Scientist: How does a nanobody hold on to a surface crowded with glutamates and lysines, with hydrophobic side chains scattered between them? Charged groups are costly to remove from water unless they find new partners. That is the problem at this site on a bacterial response regulator receiver domain-containing protein.

The target sequence is: MAIKILIVDDEKAILSLLHRILTKFDFAVDVAESGEEGIHKILKTTYDLILTDIKMPGMSGGDLLNYVKVKVDQSLPVIAMSGTPWLFENSNFDAVIAKPFSKEELLEVMSRFVQITEP

The starting nanobody is: EVQLLESGGGEVQPGGSLRLSCAASGFTFSKYIMSWYRQAPGKQREWVSTIPTEGDAIYAESVKGRFTISRDNAKNTLYLQMSSLRAEDTAVYYCAALVVDDSGGDLAYTNAENYWGQGTLVTVKP

This is the structural model for those sequences.
């Protein structure tokens, strides 16, 4: 079965780009434009990894992390995307990717938690 | 057609309590995630709390332990019970409904919109 990824970011262009990239590596990818929408999707399906922006209007990536780890599954990897990754080095995120990042950097971080299938 | 109407705001002393209500119409209330937001004068709107359709509510760190969000699906009403109020809680409080169009399946990317109420003012006196 395909590895299921949820991407949470308030910018549609980022969601579209990451969806296209990860789908080429045979991930099943859902997207959400807010933390609240992310929760909606988490309640409807099981994901193998969550990739979330930290700074979003409304619920932050940190608030989403707390929900996932406390109420959903403590072992579910949550990877943050941040332009200020040093602020989150003591956080409970499983990894933090510095923005801007390349496709290769993203896949390298993800490979620590899920298997990558080459196209 | 979606309408959200907040009430219950007012003036209160520090340490006091207020209960906000949000009456909802024009959608199937029980199917949607509901949230409270607030906007203090001169500041950006900030998230306060979210209550999912199932499971536990989530709170911003600044209000955790002092505010309780709840919903009554039979009355189509969202509530925010505020206690231990502080001057920094002074703001216009907004009810929000996250309306998600899932008709295209889980791959429908971005047909989710917040619908907003008009707000209710909470003032905590010095």
């Amino acid at each position: 079965m395909a590895i299921k990824i949820l991407i949470v970011d308030d910018e549609k262009a980022i969601l579209s780009l990451l969806h296209r990239i990860l789908t080429k590596f045979d991930f099943a990818v859902d997207v959400a434009e807010s933390g609240e929408e992310g929760i909606h999707k988490i309640l409807k399906t099981t994901y193998d990894l969550i990739l979330t922006d930290i700074k979003m209007p409304g619920m932050s990536g940190g608030d989403l992390l707390n929900y996932v780890k406390v109420k959903v599954d403590q072992s579910l990897p949550v990877i943050a995307m941040s332009g200020t990754p040093w602020l989150f080095e003591n956080s409970n995120f499983d990894a933090v990717i510095a923005k801007p990042f390349s496709k290769e950097e993203l896949l390298e971080v993800m490979s620590r938690f899920v298997q990558i299938t080459e196209p | 057609e979606v309408q959200l109407l907040e009430s219950g705001g007012g003036e209160v002393q520090p340490g006091g309590s207020l209960r906000l209500s949000c009456a909802a119409s024009g959608f199937t209330f029980s199917k949607y995630i509901m949230s409270w937001y607030r906007q203090a004068p001169g500041k950006q709107r900030e998230w306060v709390s979210t209550i999912p359709t199932e499971g536990d509510a989530i709170y911003a760190e600044s209000v955790k332990g002092r505010f309780t969000i709840s919903r009554d699906n039979a009355k189509n009403t969202l509530y925010l019970q505020m206690s231990s109020l502080r001057a920094e809680d002074t703001a216009v409080y907004y009810c929000a409904a996250l309306v998600v169009d899932d008709s295209g399946g889980d791959l429908a990317y971005t047909n989710a919109e917040n619908y907003w109420g008009q707000g209710t003012l909470v003032t905590v006196k010095p």

Colleague: All structures and effects here come from computation, not from experiment. In the starting model, binder I33 lies against target I39 and H40, and binder L98 against target E36 and E37. The binder's D56 and D102 form salt bridges with target K71 and K44, respectively. Every substitution is in the binder, and each mutant is compared with the template, the best design so far.

Scientist: What do L98K, D106E and A112N do together in CDR3?

Colleague: Predicted affinity decreases. Originally, L98 and A112 both touch target E37, while D106 has no stable contact. The mutant cannot be placed reliably on the target, so its contacts are unknown and no single substitution can be blamed.

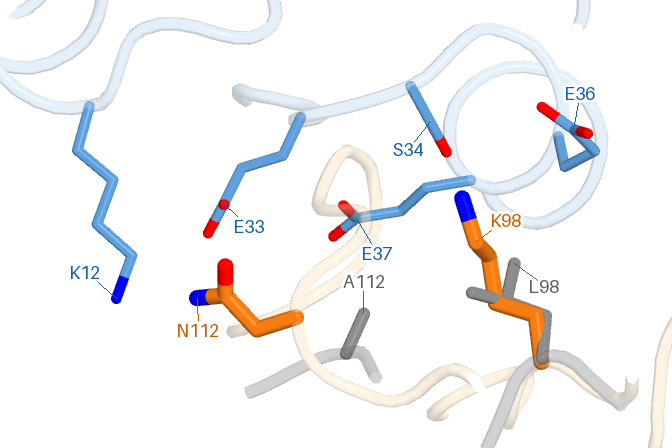
L98K and A112N overlaid on the earlier pose near target E36 and E37, with old side chains gray, new ones orange and target residues blue. These views use one predicted model apiece and draw its polar contacts as dashes; a bond that most other predictions lack is treated as absent in the text.

Scientist: And N114F, also in CDR3?

Colleague: Predicted affinity increases greatly, and this becomes the template. The asparagine has no consistent partner, whereas the phenylalanine rests against target S34 and E36. Target E36 also gains packing from binder I33 and a hydrogen bond from binder S35, although binder Y109 loses its hydrogen bond to target H19. The ring may help enclose the glutamate while polar neighbours satisfy its carboxylate.

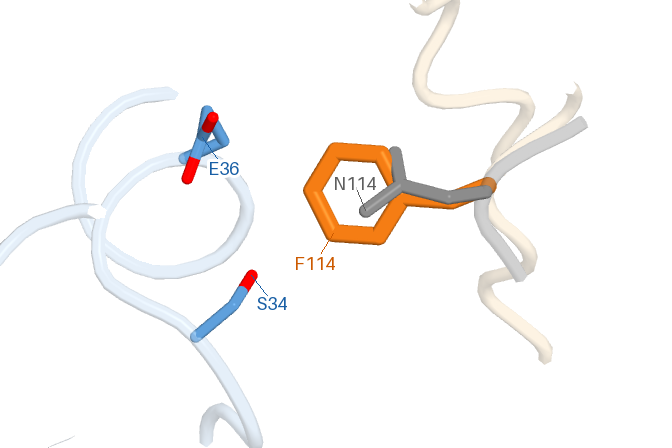
N114F beside target S34 and E36.

Scientist: How about G55D in CDR2 with L107P in CDR3?

Colleague: The pair is predicted to be beneficial, and both are carried forward. Position 55 has no stable contact either way. Proline gives up a backbone hydrogen bond to target K41 and only grazes target D30 and K41. Elsewhere, binder P52 and D56 gain contacts with target Y67, while D56 stops packing against target K71. The benefit may therefore be indirect, through loop shape.

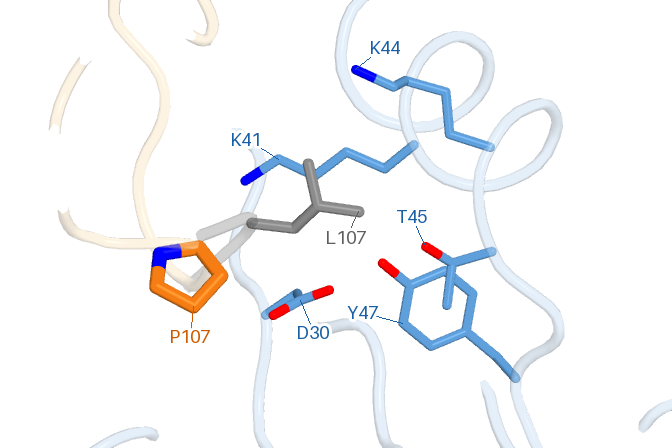
L107P near target D30 and K41.

Scientist: What happens with T50H in CDR2?

Colleague: It scores far below the template. Threonine sits against target M59, and with histidine the model finds no dependable binding arrangement. The ring is plausibly too large for that space.

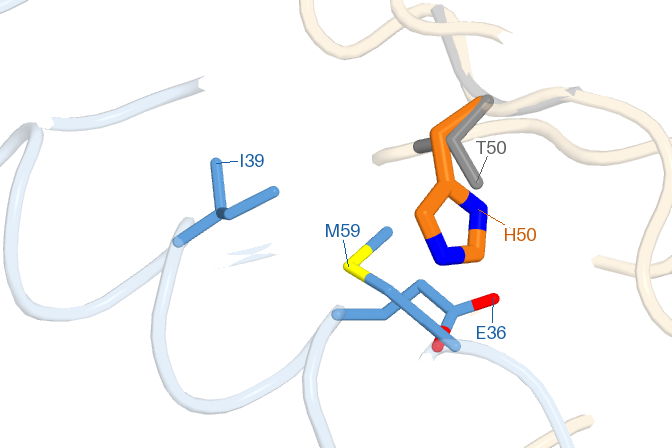
T50H overlaid on the earlier pose near target E36, I39 and M59.

Scientist: Suppose CDR3 takes P107E and A108E?

Colleague: That mutant is predicted to bind worse. The backbone of A108 hydrogen-bonds to target K41 and the backbone of target V31. E108 instead packs against and hydrogen-bonds to target H19, which binder Y109 stops touching. E107 loses the proline's faint contacts. The new interactions apparently fail to repay the lost backbone bonds.

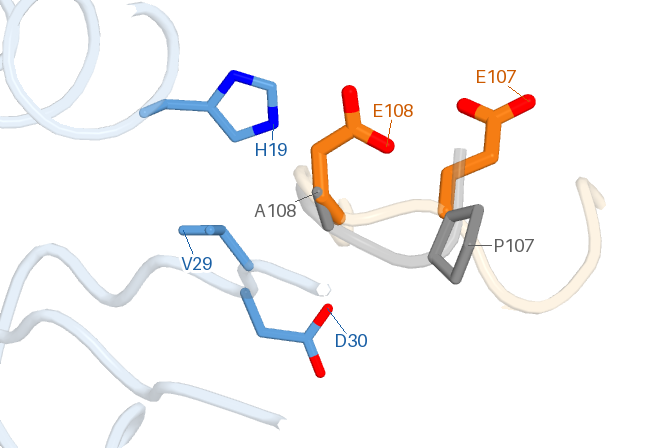
P107E and A108E near target H19, V29 and D30.

Scientist: What about I33Y in CDR1 with T110Q in CDR3?

Colleague: Binding is much less likely, by the model. I33 fits against target E36, I39 and H40, while T110 hydrogen-bonds to target E37 and touches target K41. The mutant has no trustworthy pose. Both replacements are larger, so either might crowd the interface.

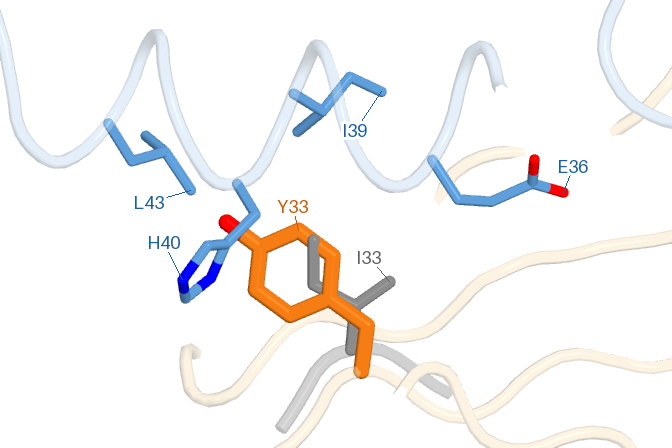
I33Y among target E36, I39, H40 and L43.

Scientist: And L98K by itself, in CDR3?

Colleague: It is predicted to be strongly deleterious. Leucine lies against target E36 and E37, and with lysine no reliable complex emerges. A positive charge looks attractive there, but glutamates also have methylene groups, and covering these with a compact hydrophobic side chain may matter more.

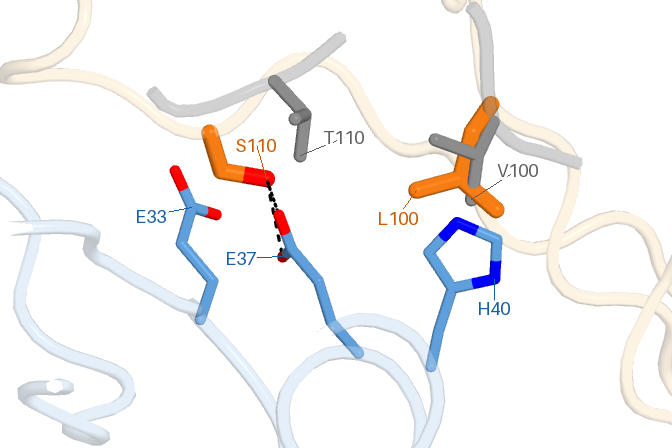
L98K beside target S34, E36 and E37.

Scientist: Let me step back to the mutant that comes just before that one, on the same template. What do V100L and T110S do in CDR3?

Colleague: Predicted affinity decreases. L100 still touches target H40, and S110 keeps the hydrogen bond to target E37 while packing against target E33 instead of K41. However, binder A108 loses its backbone bonds and binder Y109 leaves target H19. Even conservative substitutions can apparently shift neighbouring loop residues.

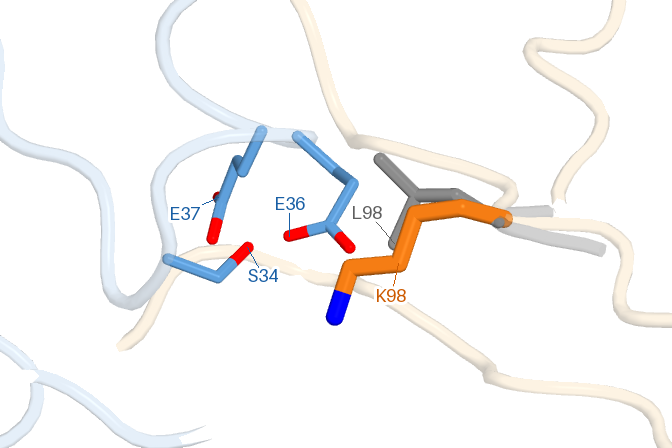
V100L and T110S near target E33, E37 and H40.

Scientist: What follows from S35F in CDR1 and Y59I in CDR2?

Colleague: The mutant scores far below the template. S35 hydrogen-bonds to target E36, whereas Y59 only brushes target D63. No convincing pose remains. Replacing the serine hydroxyl with a bulky ring is the likelier cause, though the two substitutions are not separated.

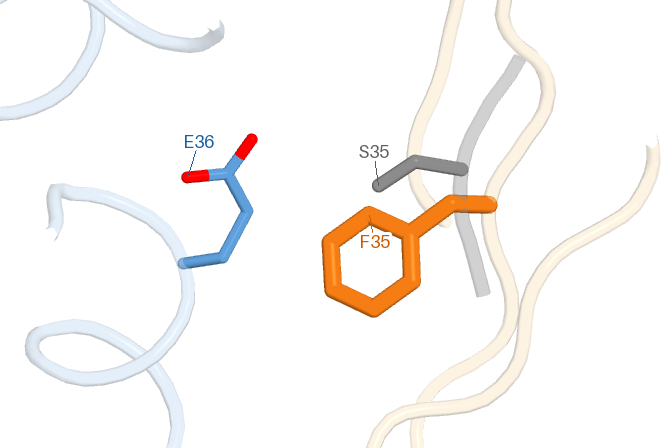
S35F beside target E36.

Scientist: How do V99I, A108P and Y109H fare in CDR3?

Colleague: Predicted affinity increases, and all three enter the template. Where tyrosine touches target H19 and V31, histidine reaches target K12, L15 and V31 and hydrogen-bonds to target S16 and E33. P108 trades alanine's backbone bonds for packing against target H19 and V31. Position 99 has no stable contact either way, and binder T110 leaves target K41. The histidine network is a plausible contributor, but the gain belongs to the trio.

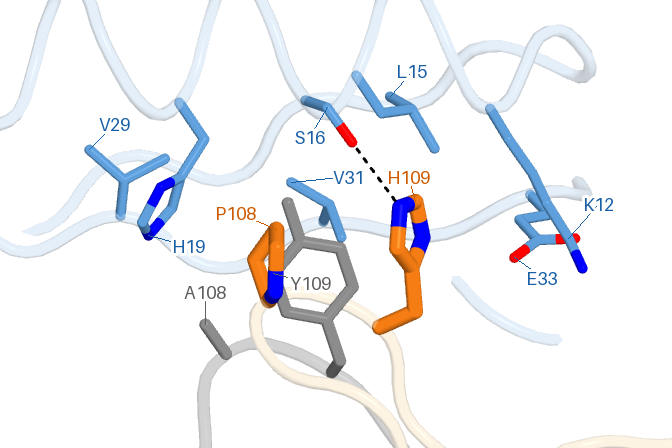
A108P and Y109H with target K12, L15, S16, H19, V31 and E33.

Scientist: What does T50N do in CDR2?

Colleague: Predicted affinity decreases sharply. Asparagine contacts target E36 instead of M59. Binder S35 and H109 lose their hydrogen bonds to target E36 and S16, and binder P52 leaves target Y67. Together with T50H, this suggests that threonine's small, branched shape helps seat the wider interface.

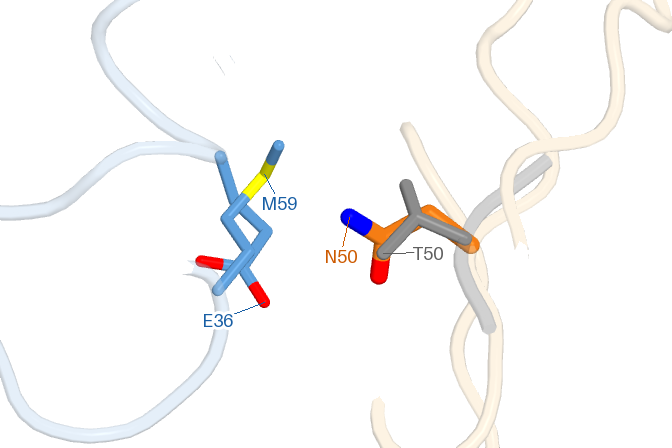
T50N near target E36 and M59.

Scientist: And H109V in CDR3?

Colleague: It is predicted to bind worse. Valine makes no lasting target contact, so the packing against target K12, L15 and V31 disappears, along with the hydrogen bonds to target S16 and E33. This single substitution supports a role for histidine's reach and polar ring nitrogens.

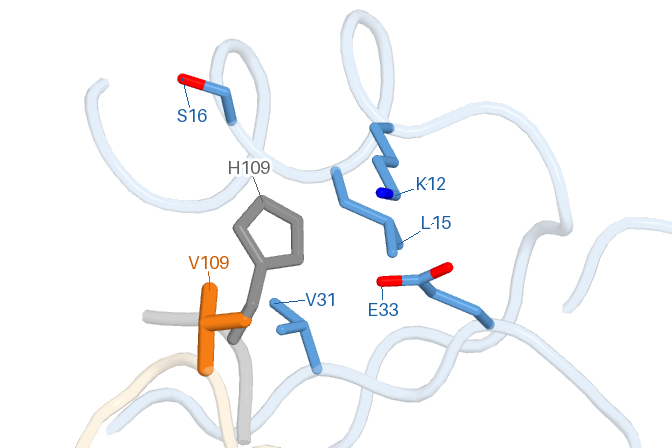
H109V near target K12, L15, S16, V31 and E33.

Scientist: What is the effect of I33N in CDR1?

Colleague: By the model, the mutant is far less likely to bind. Isoleucine's packing against target E36, I39 and H40 gives way to an uncertain pose. Asparagine is roughly similar in size but polar, which suggests that this position needs hydrophobic character.

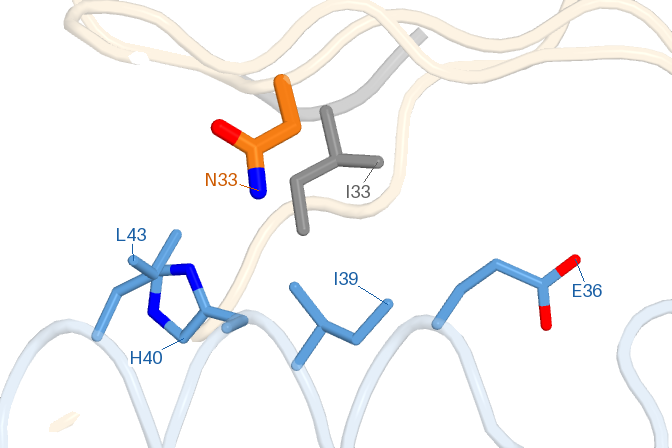
I33N among target E36, I39, H40 and L43.

Scientist: How about I58P in CDR2 with P108A in CDR3?

Colleague: The combination is predicted to be deleterious. P58 keeps the contact with target Y67 and adds target M59, but binder T50 shifts from that methionine to target E36. A108 retains target H19 but not V31, and binder H109 loses target K12 and L15. Either disturbance could account for the decline.

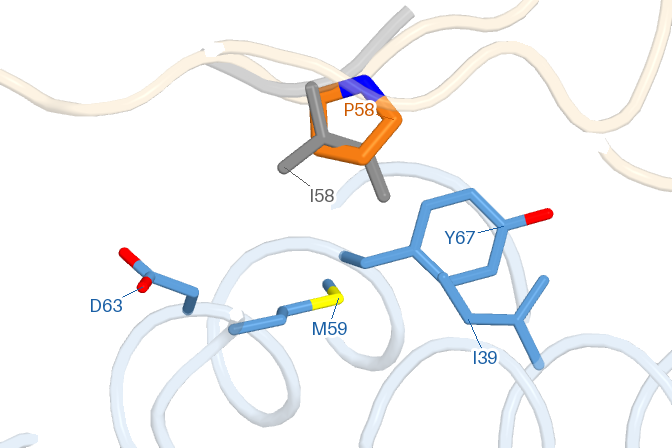
I58P near target I39, M59, D63 and Y67.

Scientist: And H109L with A112Y, both in CDR3?

Colleague: That mutant scores far below the template. Tyrosine keeps alanine's contact with target E37 and adds target H40 and K41, including a hydrogen bond to H40. Leucine, however, only skims target K12 and V31, and binder F114 leaves target S34. Added contacts in one place need not compensate for a lost network in another, and the tyrosine may carry its own cost.

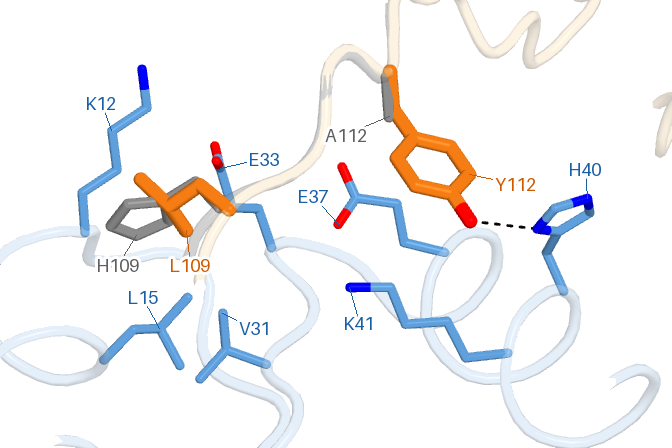
H109L and A112Y with target K12, V31, E37, H40 and K41.

Scientist: What comes of D56W in CDR2 and F114H in CDR3?

Colleague: Predicted affinity decreases. Tryptophan lies against target Y67, V70 and K71, but gives up aspartate's hydrogen bond to Y67 and salt bridge to K71. Binder D55 takes over that bridge. H114 hydrogen-bonds to target E36 in place of phenylalanine's packing against target S34 and E36. Other contacts shift in both directions, so the cause remains unresolved.

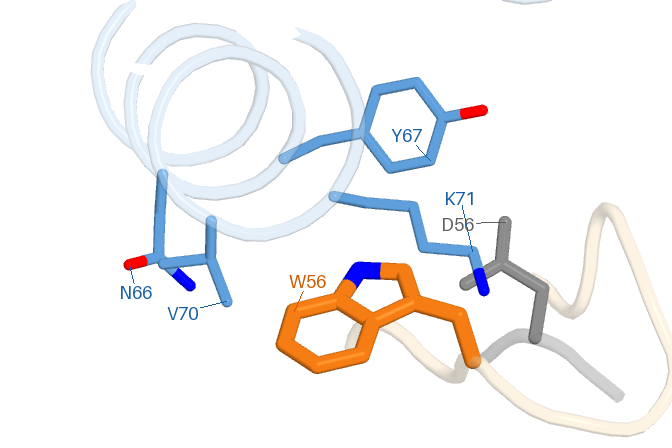
D56W beside target N66, Y67, V70 and K71.

Scientist: Suppose I33F in CDR1 joins T50S and D56G in CDR2?

Colleague: The mutant is predicted to bind much worse. F33 keeps target E36 and I39 but loses H40. S50 scarcely reaches target E36 and M59, and G56 has only glancing contact with target Y67 and K71. Binder S35 also loses its hydrogen bond to target E36. Several supports seem to weaken at once.

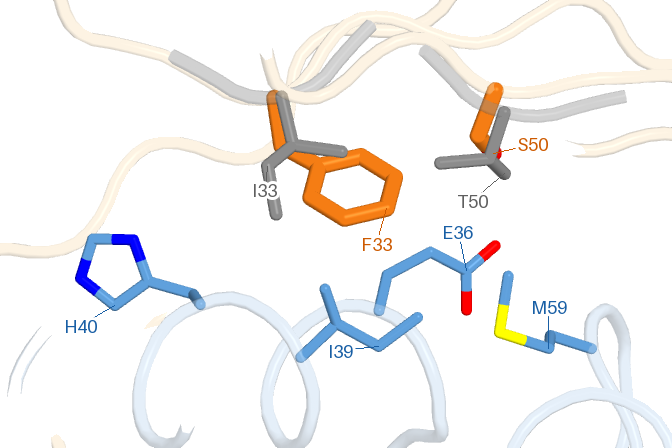
I33F and T50S near target E36, I39, H40 and M59.

Scientist: What about L98Y and P108Y in CDR3?

Colleague: They are predicted to be strongly deleterious together. Y98 adds target H40 to leucine's contacts, while Y108 keeps target H19 but loses V31. Binder A112 and F114 lose target E37 and S34, respectively, and binder H109 loses its hydrogen bond to target S16. The larger rings may push their neighbours out of place.

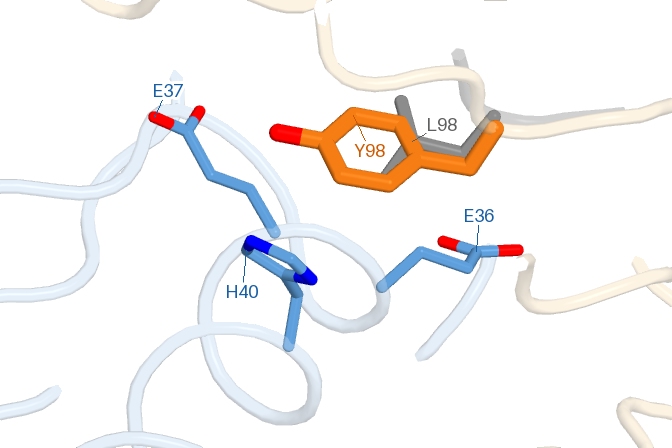
L98Y beside target E36, E37 and H40.

Scientist: Which design comes out best overall?

Colleague: The one carrying G55D, V99I, L107P, A108P, Y109H and N114F. It is predicted to bind far better than the start, and its interface is modelled with confidence.

Its sequence is: EVQLLESGGGEVQPGGSLRLSCAASGFTFSKYIMSWYRQAPGKQREWVSTIPTEDDAIYAESVKGRFTISRDNAKNTLYLQMSSLRAEDTAVYYCAALIVDDSGGDPPHTNAEFYWGQGTLVTVKP

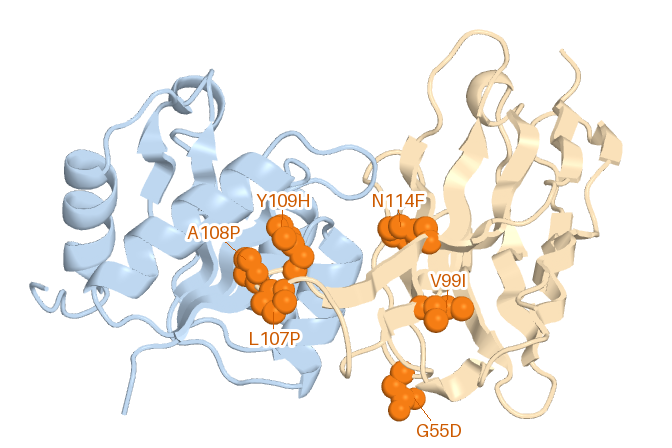
The whole final complex, with the target pale blue, the binder pale orange and side chains that differ from the start as orange spheres.

Scientist: So what does this target want from a binder?

Colleague: The predictions favor surrounding target E36 with hydrophobic packing from binder I33, L98 and F114, while the hydroxyls of binder S35 and Y37 supply hydrogen bonds. Phenylalanine at 114 is the clearest single gain. Nearby, they favor a small, branched threonine at 50 against target M59, and at 109 a histidine that both packs and hydrogen-bonds, reaching target S16 and E33.

The best design also has proline at 108 against target H19 and V31, and aspartates at 56 and 102 paired with target lysines, though their individual contributions are not isolated.

The predictions argue against lysine at 98, asparagine at 33 or 50, histidine at 50 and valine at 109. Combined mutants also suggest avoiding large aromatic rings at 33, 35 and 98. On this charged surface, they favor close fit and well-placed hydrogen bonds over simply adding opposite charge or bulk.